# Designing a nanobody against a DUF5678 domain-containing protein

The target, a DUF5678 domain-containing protein from a Thermoplasmata archaeon: MEDELSLLKKFEEDTSWMAKNYKELQEKYAGKFIAILNKEIVGVNENVEDLIEDLKKKLTDDELSRTIIEYIPPKNLVLIL

The starting nanobody, numbered sequentially along its chain: QVQLVETGGGLVQAGGSLRLSCAASGSISSLSAMGWFRQAPGKEREFVATIWLGVDSTYYADSVKGRFTISRDNGKNMVYLQMHSLKPEDTAIYYCAAGPRSTLIGDLLWAYWGQGTQVTVSS

The two are predicted to dock like this:
Amino acid sequence: MEDELSLLKKFEEDTSWMAKNYKELQEKYAGKFIAILNKEIVGVNENVEDLIEDLKKKLTDDELSRTIIEYIPPKNLVLIL
Amino acid sequence: QVQLVETGGGLVQAGGSLRLSCAASGSISSLSAMGWFRQAPGKEREFVATIWLGVDSTYYADSVKGRFTISRDNGKNMVYLQMHSLKPEDTAIYYCAAGPRSTLIGDLLWAYWGQGTQVTVSS
Repeated sequence: MEDELSLLKKFEEDTSWMAKNYKELQEKYAGKFIAILNKEIVGVNENVEDLIEDLKKKLTDDELSRTIIEYIPPKNLVLIL
Repeated sequence: QVQLVETGGGLVQAGGSLRLSCAASGSISSLSAMGWFRQAPGKEREFVATIWLGVDSTYYADSVKGRFTISRDNGKNMVYLQMHSLKPEDTAIYYCAAGPRSTLIGDLLWAYWGQGTQVTVSS
């Protein structure tokens, strides 16, 4: 329970960090998958399988379980939602 | 605000096939990913597959790669898990999950979960 609560707090911090920095992330990483952990970009790749396999080489299973994998759409693409 | 409903579970012989469906309803325009997890008796819930809805990229747990395929419906927010070459070890409750963000293999912060559907593979 305390481990789960701590992980939830870290995940919330990473999602807040991503939201605050989203314009920069979109400019740098449009059209790519990015991996975010502990308020840092820990991986970037156009192919999500390659990204995840690279992360497995450097992150523990616990770190992987809370790593955010996000696709960043091309910045000149207008999405109608 | 999103509801997920799984269907398609059942009893099947080893080597057989099943197709699970997950229907998403409610505020579904905010979803960026959907996935499947499973939980066998006495074990922790484990990752099975994820699809990123905007690009249809997929990722699979090693234990199911080559046997399971996640896919989605063009016109509706339906996600499927096609299972082939089923083994007794695949016996579990299968859960659909969805969220505006995805975590890779952790189940902690997927925002929405279905009730689960039982898959039983007899030897």

Every structure and every effect on binding described here is computed, not measured.

## 1. What does Y59G/P100Y/L108S do?

Predicted affinity is much lower, and the starting design remains the parent sequence. In that design, binder Tyr59 (CDR2) packs against target Glu49 and Ile52 and hydrogen-bonds to Glu53 and Lys56. In CDR3, Leu108 covers target Glu4, Leu7 and Leu8, while Pro100 grazes Glu70. The candidate has no reliable pose, but stripping away two large contacting side chains plausibly contributes.

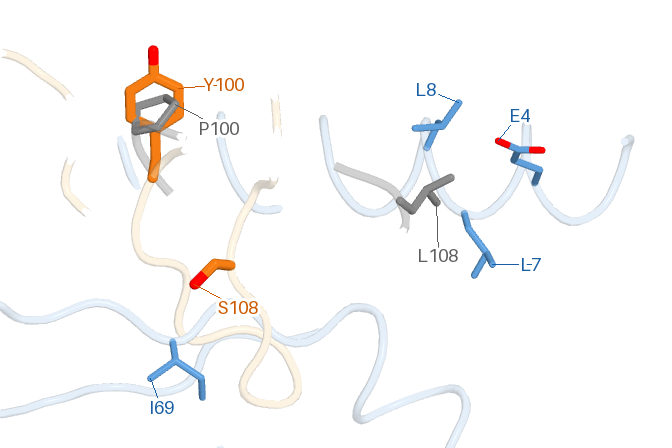
P100Y/L108S overlaid on the parent's pose near target Glu4, Leu7, Leu8 and Ile69, with old side chains gray, new ones orange and target residues blue. Each close-up shows one of several predicted models, with close polar atoms joined by dashes; only those that persist from model to model count as bonds in the text.

## 2. How does G54S/S102N/I105F fare?

The predicted effect is positive, and this candidate becomes the parent sequence. Ser54 in CDR2 brushes target Tyr71. In CDR3, Asn102 keeps the backbone-to-backbone hydrogen bond with target Ile69, though not serine's additional bond. Phe105 stays on target Leu64 but leaves Ser65, and binder Thr103 gains contact with target Thr67. An aromatic ring may suit the greasy Leu64, but no substitution can be credited alone.

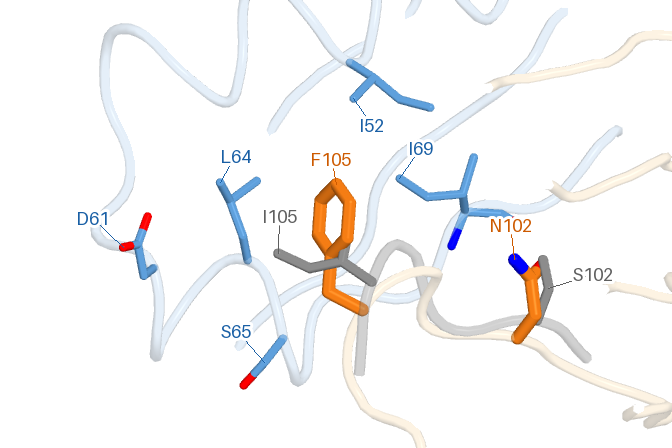
S102N/I105F with target Ile52, Leu64, Ser65 and Ile69.

## 3. What follows from N102T/F105L?

Predicted affinity is lower, so the parent stays. Thr102 preserves the backbone bond to target Ile69, and Leu105 touches both target Leu64 and Ser65. These similar contacts do not explain the drop.

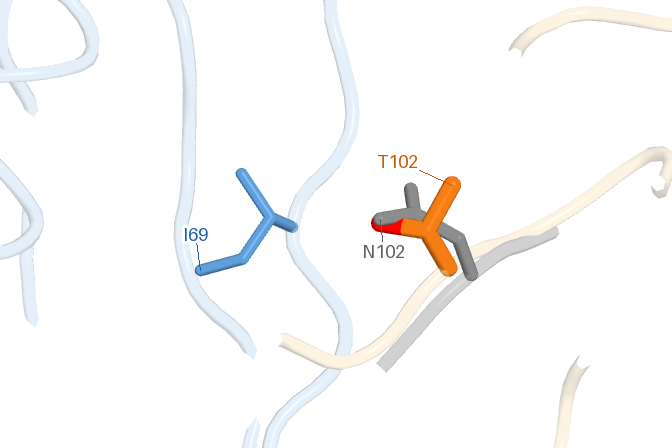
N102T beside target Ile69.

## 4. What happens with L104Y/L108V/L109F?

The predicted effect is strongly negative. In the parent, these CDR3 leucines all meet target helices: Leu104 at Ile52, Leu108 at Glu4, and Leu109 at Leu8, Phe11 and Arg66. The candidate cannot be placed with confidence. Rigid rings may crowd spaces that accommodate leucine, and valine has a shorter reach.

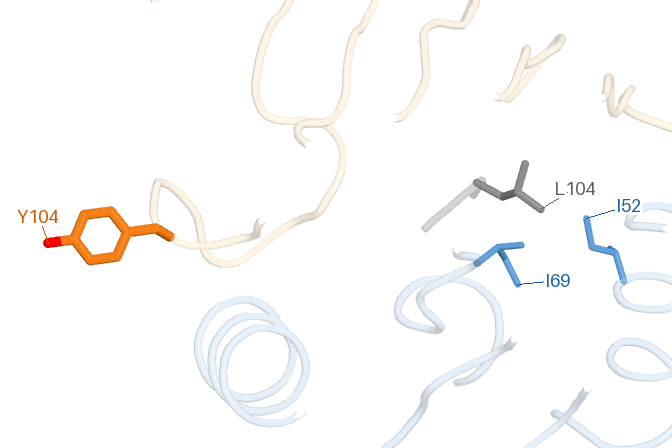
L104Y overlaid on the parent's pose near target Ile52 and Ile69.

## 5. How does N102L/T103S/L109A compare?

This candidate has lower predicted affinity. Leu102 loses the backbone bond to target Ile69. Ser103 hydrogen-bonds to the target backbone at Leu64 and Ser65 but gives up threonine's packing on Phe11, Thr67 and Ile68. Ala109 reaches only target Phe11. Binder Phe105 picks up target Ile52, which apparently does not compensate.

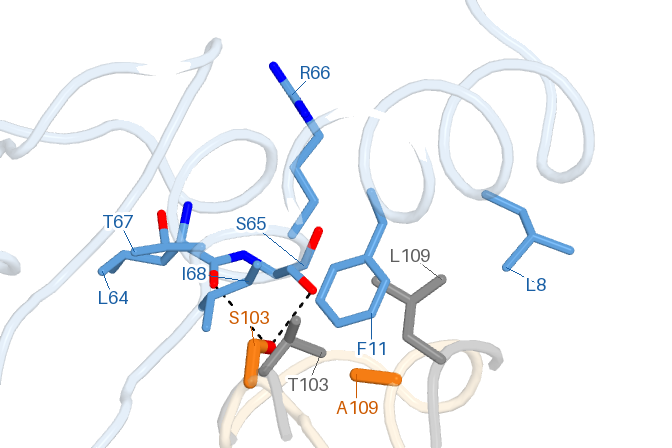
T103S/L109A with target Leu8, Phe11 and Leu64 through Ile68.

## 6. What is the effect of V55E/Y59H/G106E?

Predicted affinity is far lower, with no dependable pose. The parent's Val55 (CDR2) rests on target Phe33 and Tyr71, an aromatic surface that probably suits a charge poorly. Histidine shortens the reach of binder Tyr59, and glutamate constrains Gly106 (CDR3), whose backbone bonds to that of target Ser65. Any of these could matter.

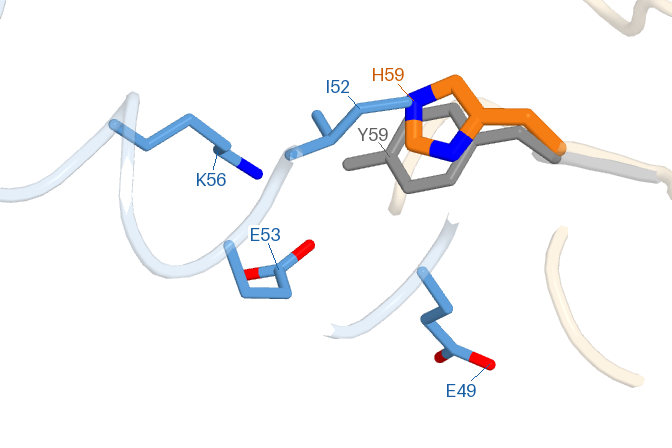
Y59H overlaid on the parent's pose near target Glu49, Ile52, Glu53 and Lys56.

## 7. What comes of T103L/F105V/G106T?

The predicted effect is negative. Leu103 still packs on target Phe11 and Ile68 but has no hydroxyl to bond with the Ser65 backbone. Val105 shifts from target Leu64 to Ser65, to which Thr106 hydrogen-bonds. Elsewhere, binder Tyr59 loses its bond to target Glu53, and framework Asp62 its salt bridge with target Lys56. The cost may be spread across these losses.

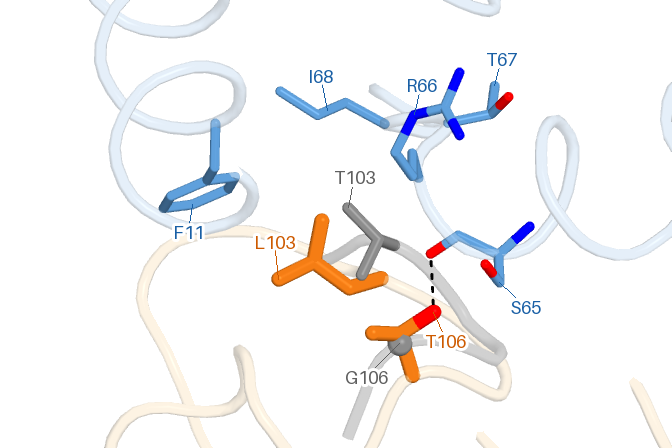
T103L/G106T with target Phe11 and Ser65 through Ile68.

## 8. What does W52H/T103S/L104F do?

The candidate's predicted affinity is much lower, and its placement is uncertain. The parent's Trp52 (CDR2) packs on target Phe33, Val48 and Ile69 and hydrogen-bonds to the Ile69 backbone. Histidine can donate such a bond but covers less hydrophobic surface. Ser103 also sheds a methyl group, and Phe104 may crowd target Ile52.

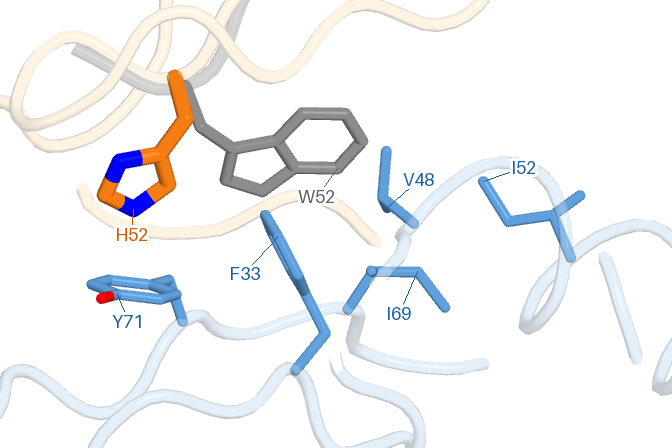
W52H overlaid on the parent's pose near target Phe33, Val48, Ile52, Ile69 and Tyr71.

## 9. How does W52M/P100N/T103L fare?

Here the predicted effect is strongly negative, and no trustworthy pose emerges. Met52 is hydrophobic but lacks tryptophan's broad ring and NH donor. Asn100 may loosen CDR3, and Leu103 removes the hydroxyl near target Ser65. Leu103 retained a pose in candidate 7, which casts more suspicion on the other two substitutions.

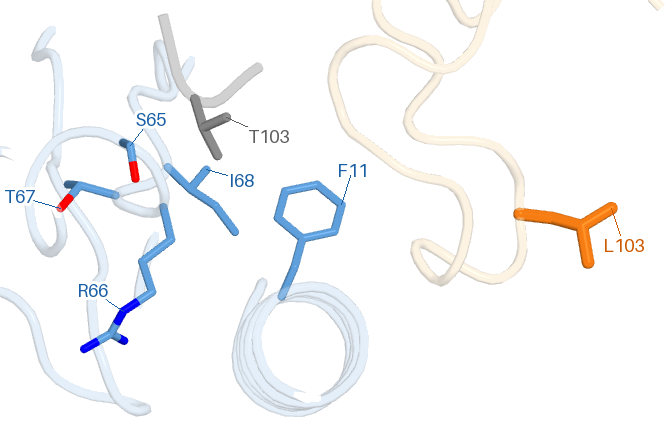
T103L overlaid on the parent's pose near target Phe11 and Ser65 through Ile68.

## 10. What happens with R101Y/T103S?

Predicted affinity is essentially unchanged, and the parent stays. In CDR3, Tyr101 gives up arginine's salt bridge with target Glu70, keeps Met18 and adds Thr15. Ser103 trades packing for hydrogen bonds to the target backbone at Leu64, Ser65 and Thr67. Binder Asn102 gains a bond to target Ile69, and Phe105 reaches target Ile52. Gains and losses seem to balance, so the salt bridge looks replaceable.

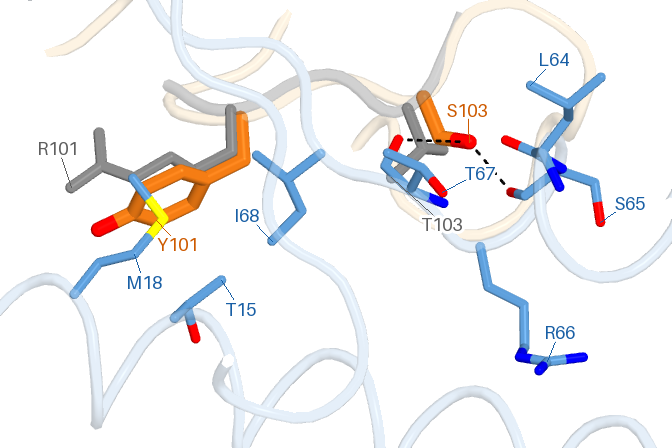
R101Y/T103S with target Thr15, Met18 and Leu64 through Ile68.

## 11. What follows from W52F/S57V/P100R?

Predicted affinity is far lower, without a credible pose. Phe52 is aromatic but cannot donate tryptophan's hydrogen bond to target Ile69. Val57 (CDR2) replaces a serine lying against target Phe33, and Arg100 replaces a rigid proline. Each Trp52 replacement has come with a large drop, though always alongside other substitutions.

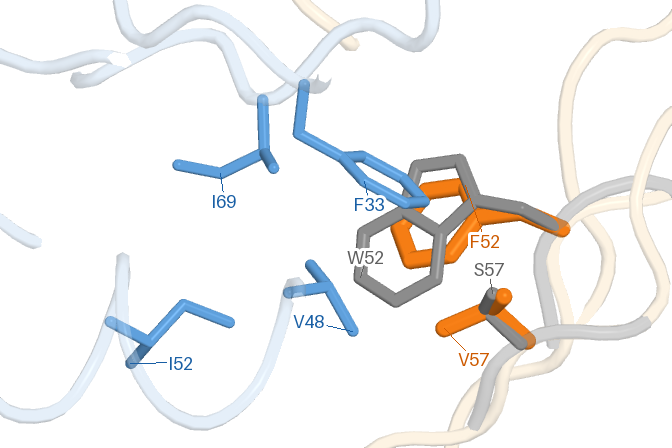
W52F/S57V overlaid on the parent's pose near target Phe33, Val48, Ile52 and Ile69.

## 12. How does Y59D/N102G compare?

The predicted effect is strongly negative, and the binding mode is unresolved. Asp59 would exchange a packing ring for a negative charge near target Glu49 and Glu53, where repulsion is likely. Gly102 may make the backbone that pairs with target Ile69 too flexible.

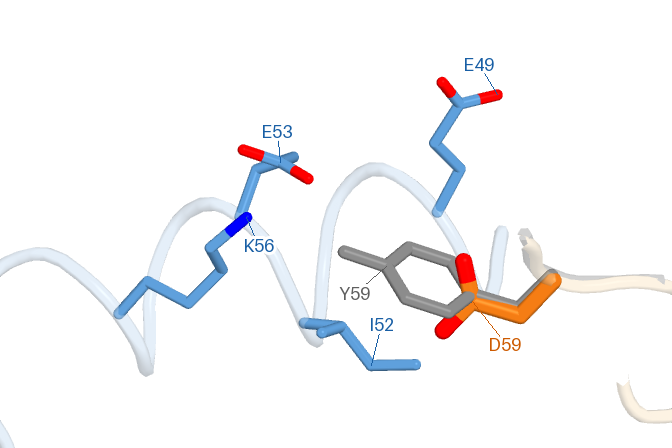
Y59D overlaid on the parent's pose near target Glu49, Ile52, Glu53 and Lys56.

## 13. What comes of S57Y/R101G/T103V?

Predicted affinity comes out lower. Tyr57 contacts target Phe33, as serine did. Gly101 abandons target Met18 and Glu70 and only skims Phe11. Val103 keeps target Phe11 and Ile68 but loses the bond to Ser65. Binder Val55 also leaves target Phe33, and Tyr59 loses its bond to target Glu53. Unlike Tyr101, glycine offers no replacement packing, which may be part of the cost.

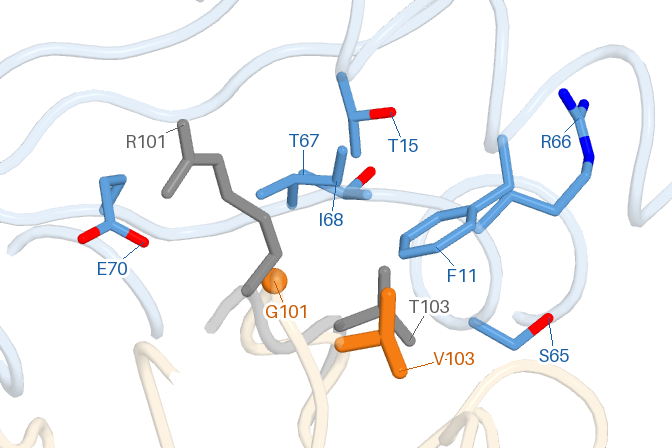
R101G/T103V with target Phe11, Thr15, Ser65 through Ile68, and Glu70.

## 14. What does D56G/G106N/D107P do?

Predicted affinity is higher, making this the new parent sequence. Asn106 packs on target Ser65 in place of glycine's backbone bond. Positions 56 (CDR2) and 107 (CDR3) have no lasting target contact before or after. Binder Asp62 loses both its unfavorable closeness to target Glu53 and its salt bridge with Lys56, and Thr103 leaves target Arg66. The contacts offer no clear explanation. Removing two aspartates may help against an acidic target, or proline may stiffen CDR3.

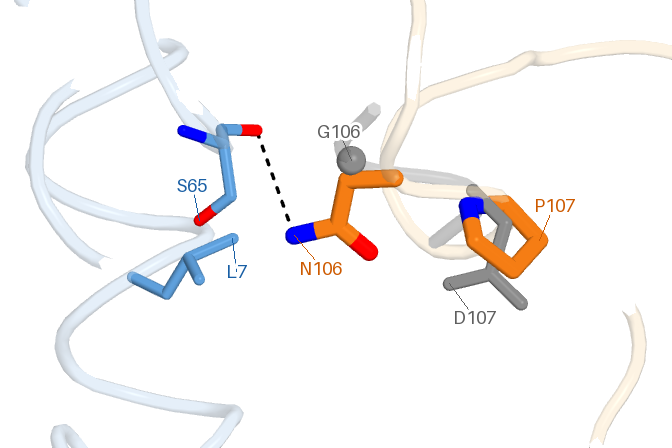
G106N/D107P with target Leu7 and Ser65.

## 15. What is the effect of S57N/Y59N/R101M?

The predicted effect is negative. Asn57 stays on target Phe33. Met101 keeps arginine's packing on target Phe11, Met18, Ile68 and Glu70 and adds Thr15. Asn59 still touches target Ile52, but hydrogen-bonds to Glu49 instead of Lys56. With so much preserved, the cause is unclear, although losing the tyrosine ring fits the other results at position 59.

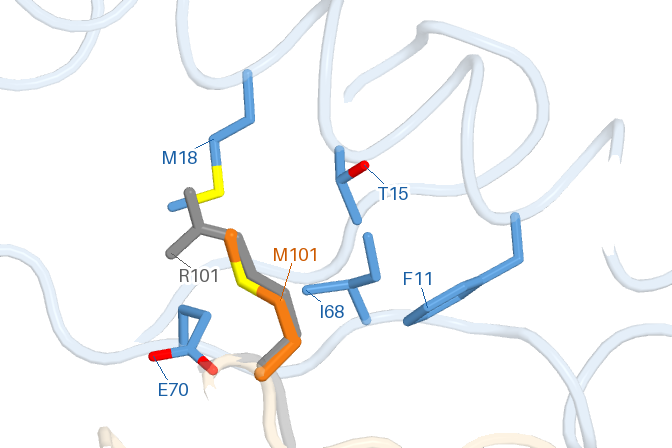
R101M with target Phe11, Thr15, Met18, Ile68 and Glu70.

## 16. How does P100E/L104I fare?

The predicted effect is positive, and both substitutions enter the parent sequence. Glu100, like proline, only grazes target Glu70. Ile104 keeps target Ile52 but leaves Ile69, and binder Val55 loses target Phe33. These contacts do not account for the gain. Isoleucine's branching might suit the loop's shape, and proline is evidently not required at position 100.

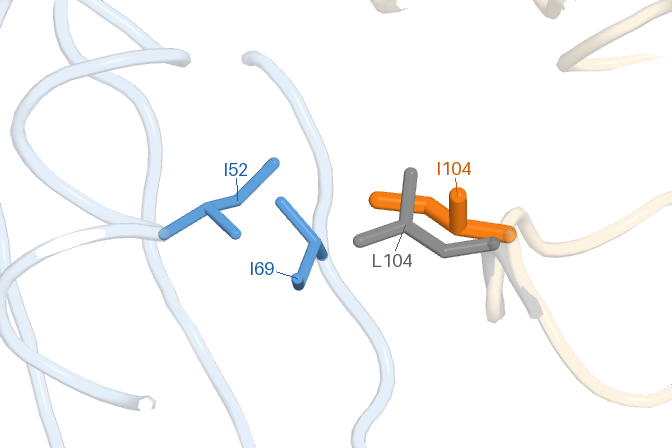
L104I with target Ile52 and Ile69.

## 17. What happens with N106G/L108G?

Predicted affinity is lower, so the parent stands. Gly106 hardly reaches target Ser65, and Gly108 loses target Glu4. Binder Thr103 also leaves target Thr67, and Leu109 leaves target Leu7, although Phe105 gains target Ile52 and Lys56. The glycines probably cost both packing and loop rigidity.

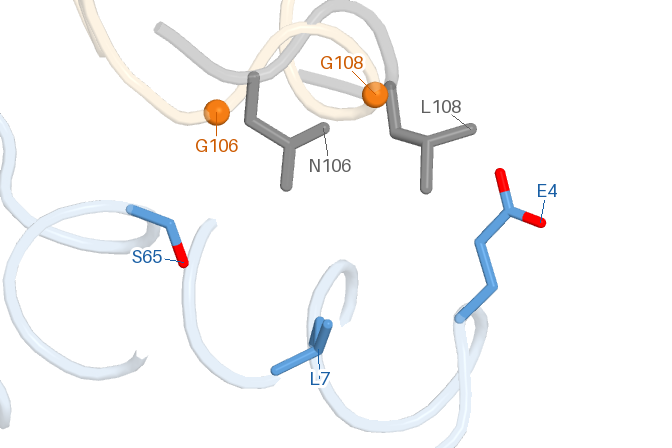
N106G/L108G with target Glu4, Leu7 and Ser65.

## The final design and what the target wants

Candidate 16 is the best overall, with much higher predicted affinity than the starting design and a confidently modelled interface. It carries G54S/D56G/P100E/S102N/L104I/I105F/G106N/D107P.

Its sequence: QVQLVETGGGLVQAGGSLRLSCAASGSISSLSAMGWFRQAPGKEREFVATIWLSVGSTYYADSVKGRFTISRDNGKNMVYLQMHSLKPEDTAIYYCAAGERNTIFNPLLWAYWGQGTQVTVSS

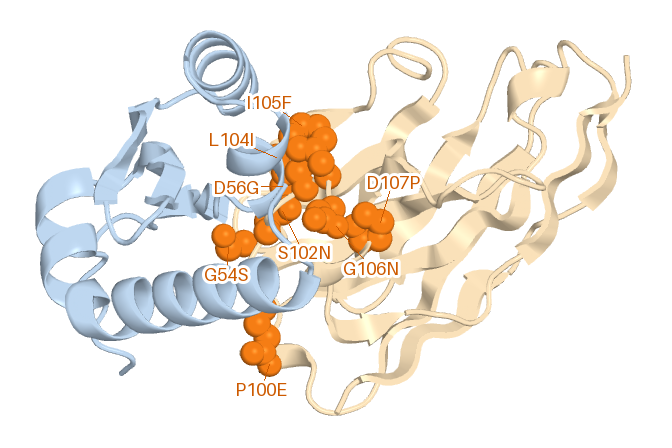
The final complex, with the target pale blue, the binder pale orange and side chains that differ from the start as orange spheres.

Every candidate combines substitutions, so preferences at single positions are inferences.

In CDR2, the predictions favor Trp52, whose ring covers target Phe33, Val48 and Ile69 while bonding to the Ile69 backbone. They also favor Tyr59, which packs on target Glu49 and Ile52 and bonds to Lys56. Val55 and Ser57 lie against target Tyr71 and Phe33, respectively.

In CDR3, they favor a large side chain at 101, arginine or tyrosine, over target Met18, followed by Asn102 pairing its backbone with target Ile69. Position 103 suits a small hydroxyl-bearing residue, with threonine also packing on target Phe11, Thr67 and Ile68. Hydrophobic side chains cover the target's helices: Ile104 on Ile52, Phe105 on Leu64, Leu108 on Glu4, and Leu109 on Leu7, Phe11 and Arg66. Asn106 rests on target Ser65, with Pro107 possibly steadying the loop.

The predictions argue against replacing binder Trp52 or Tyr59, placing aromatic rings at 104, removing the hydroxyl at 103, or shrinking the side chains at 101, 105, 108 and 109.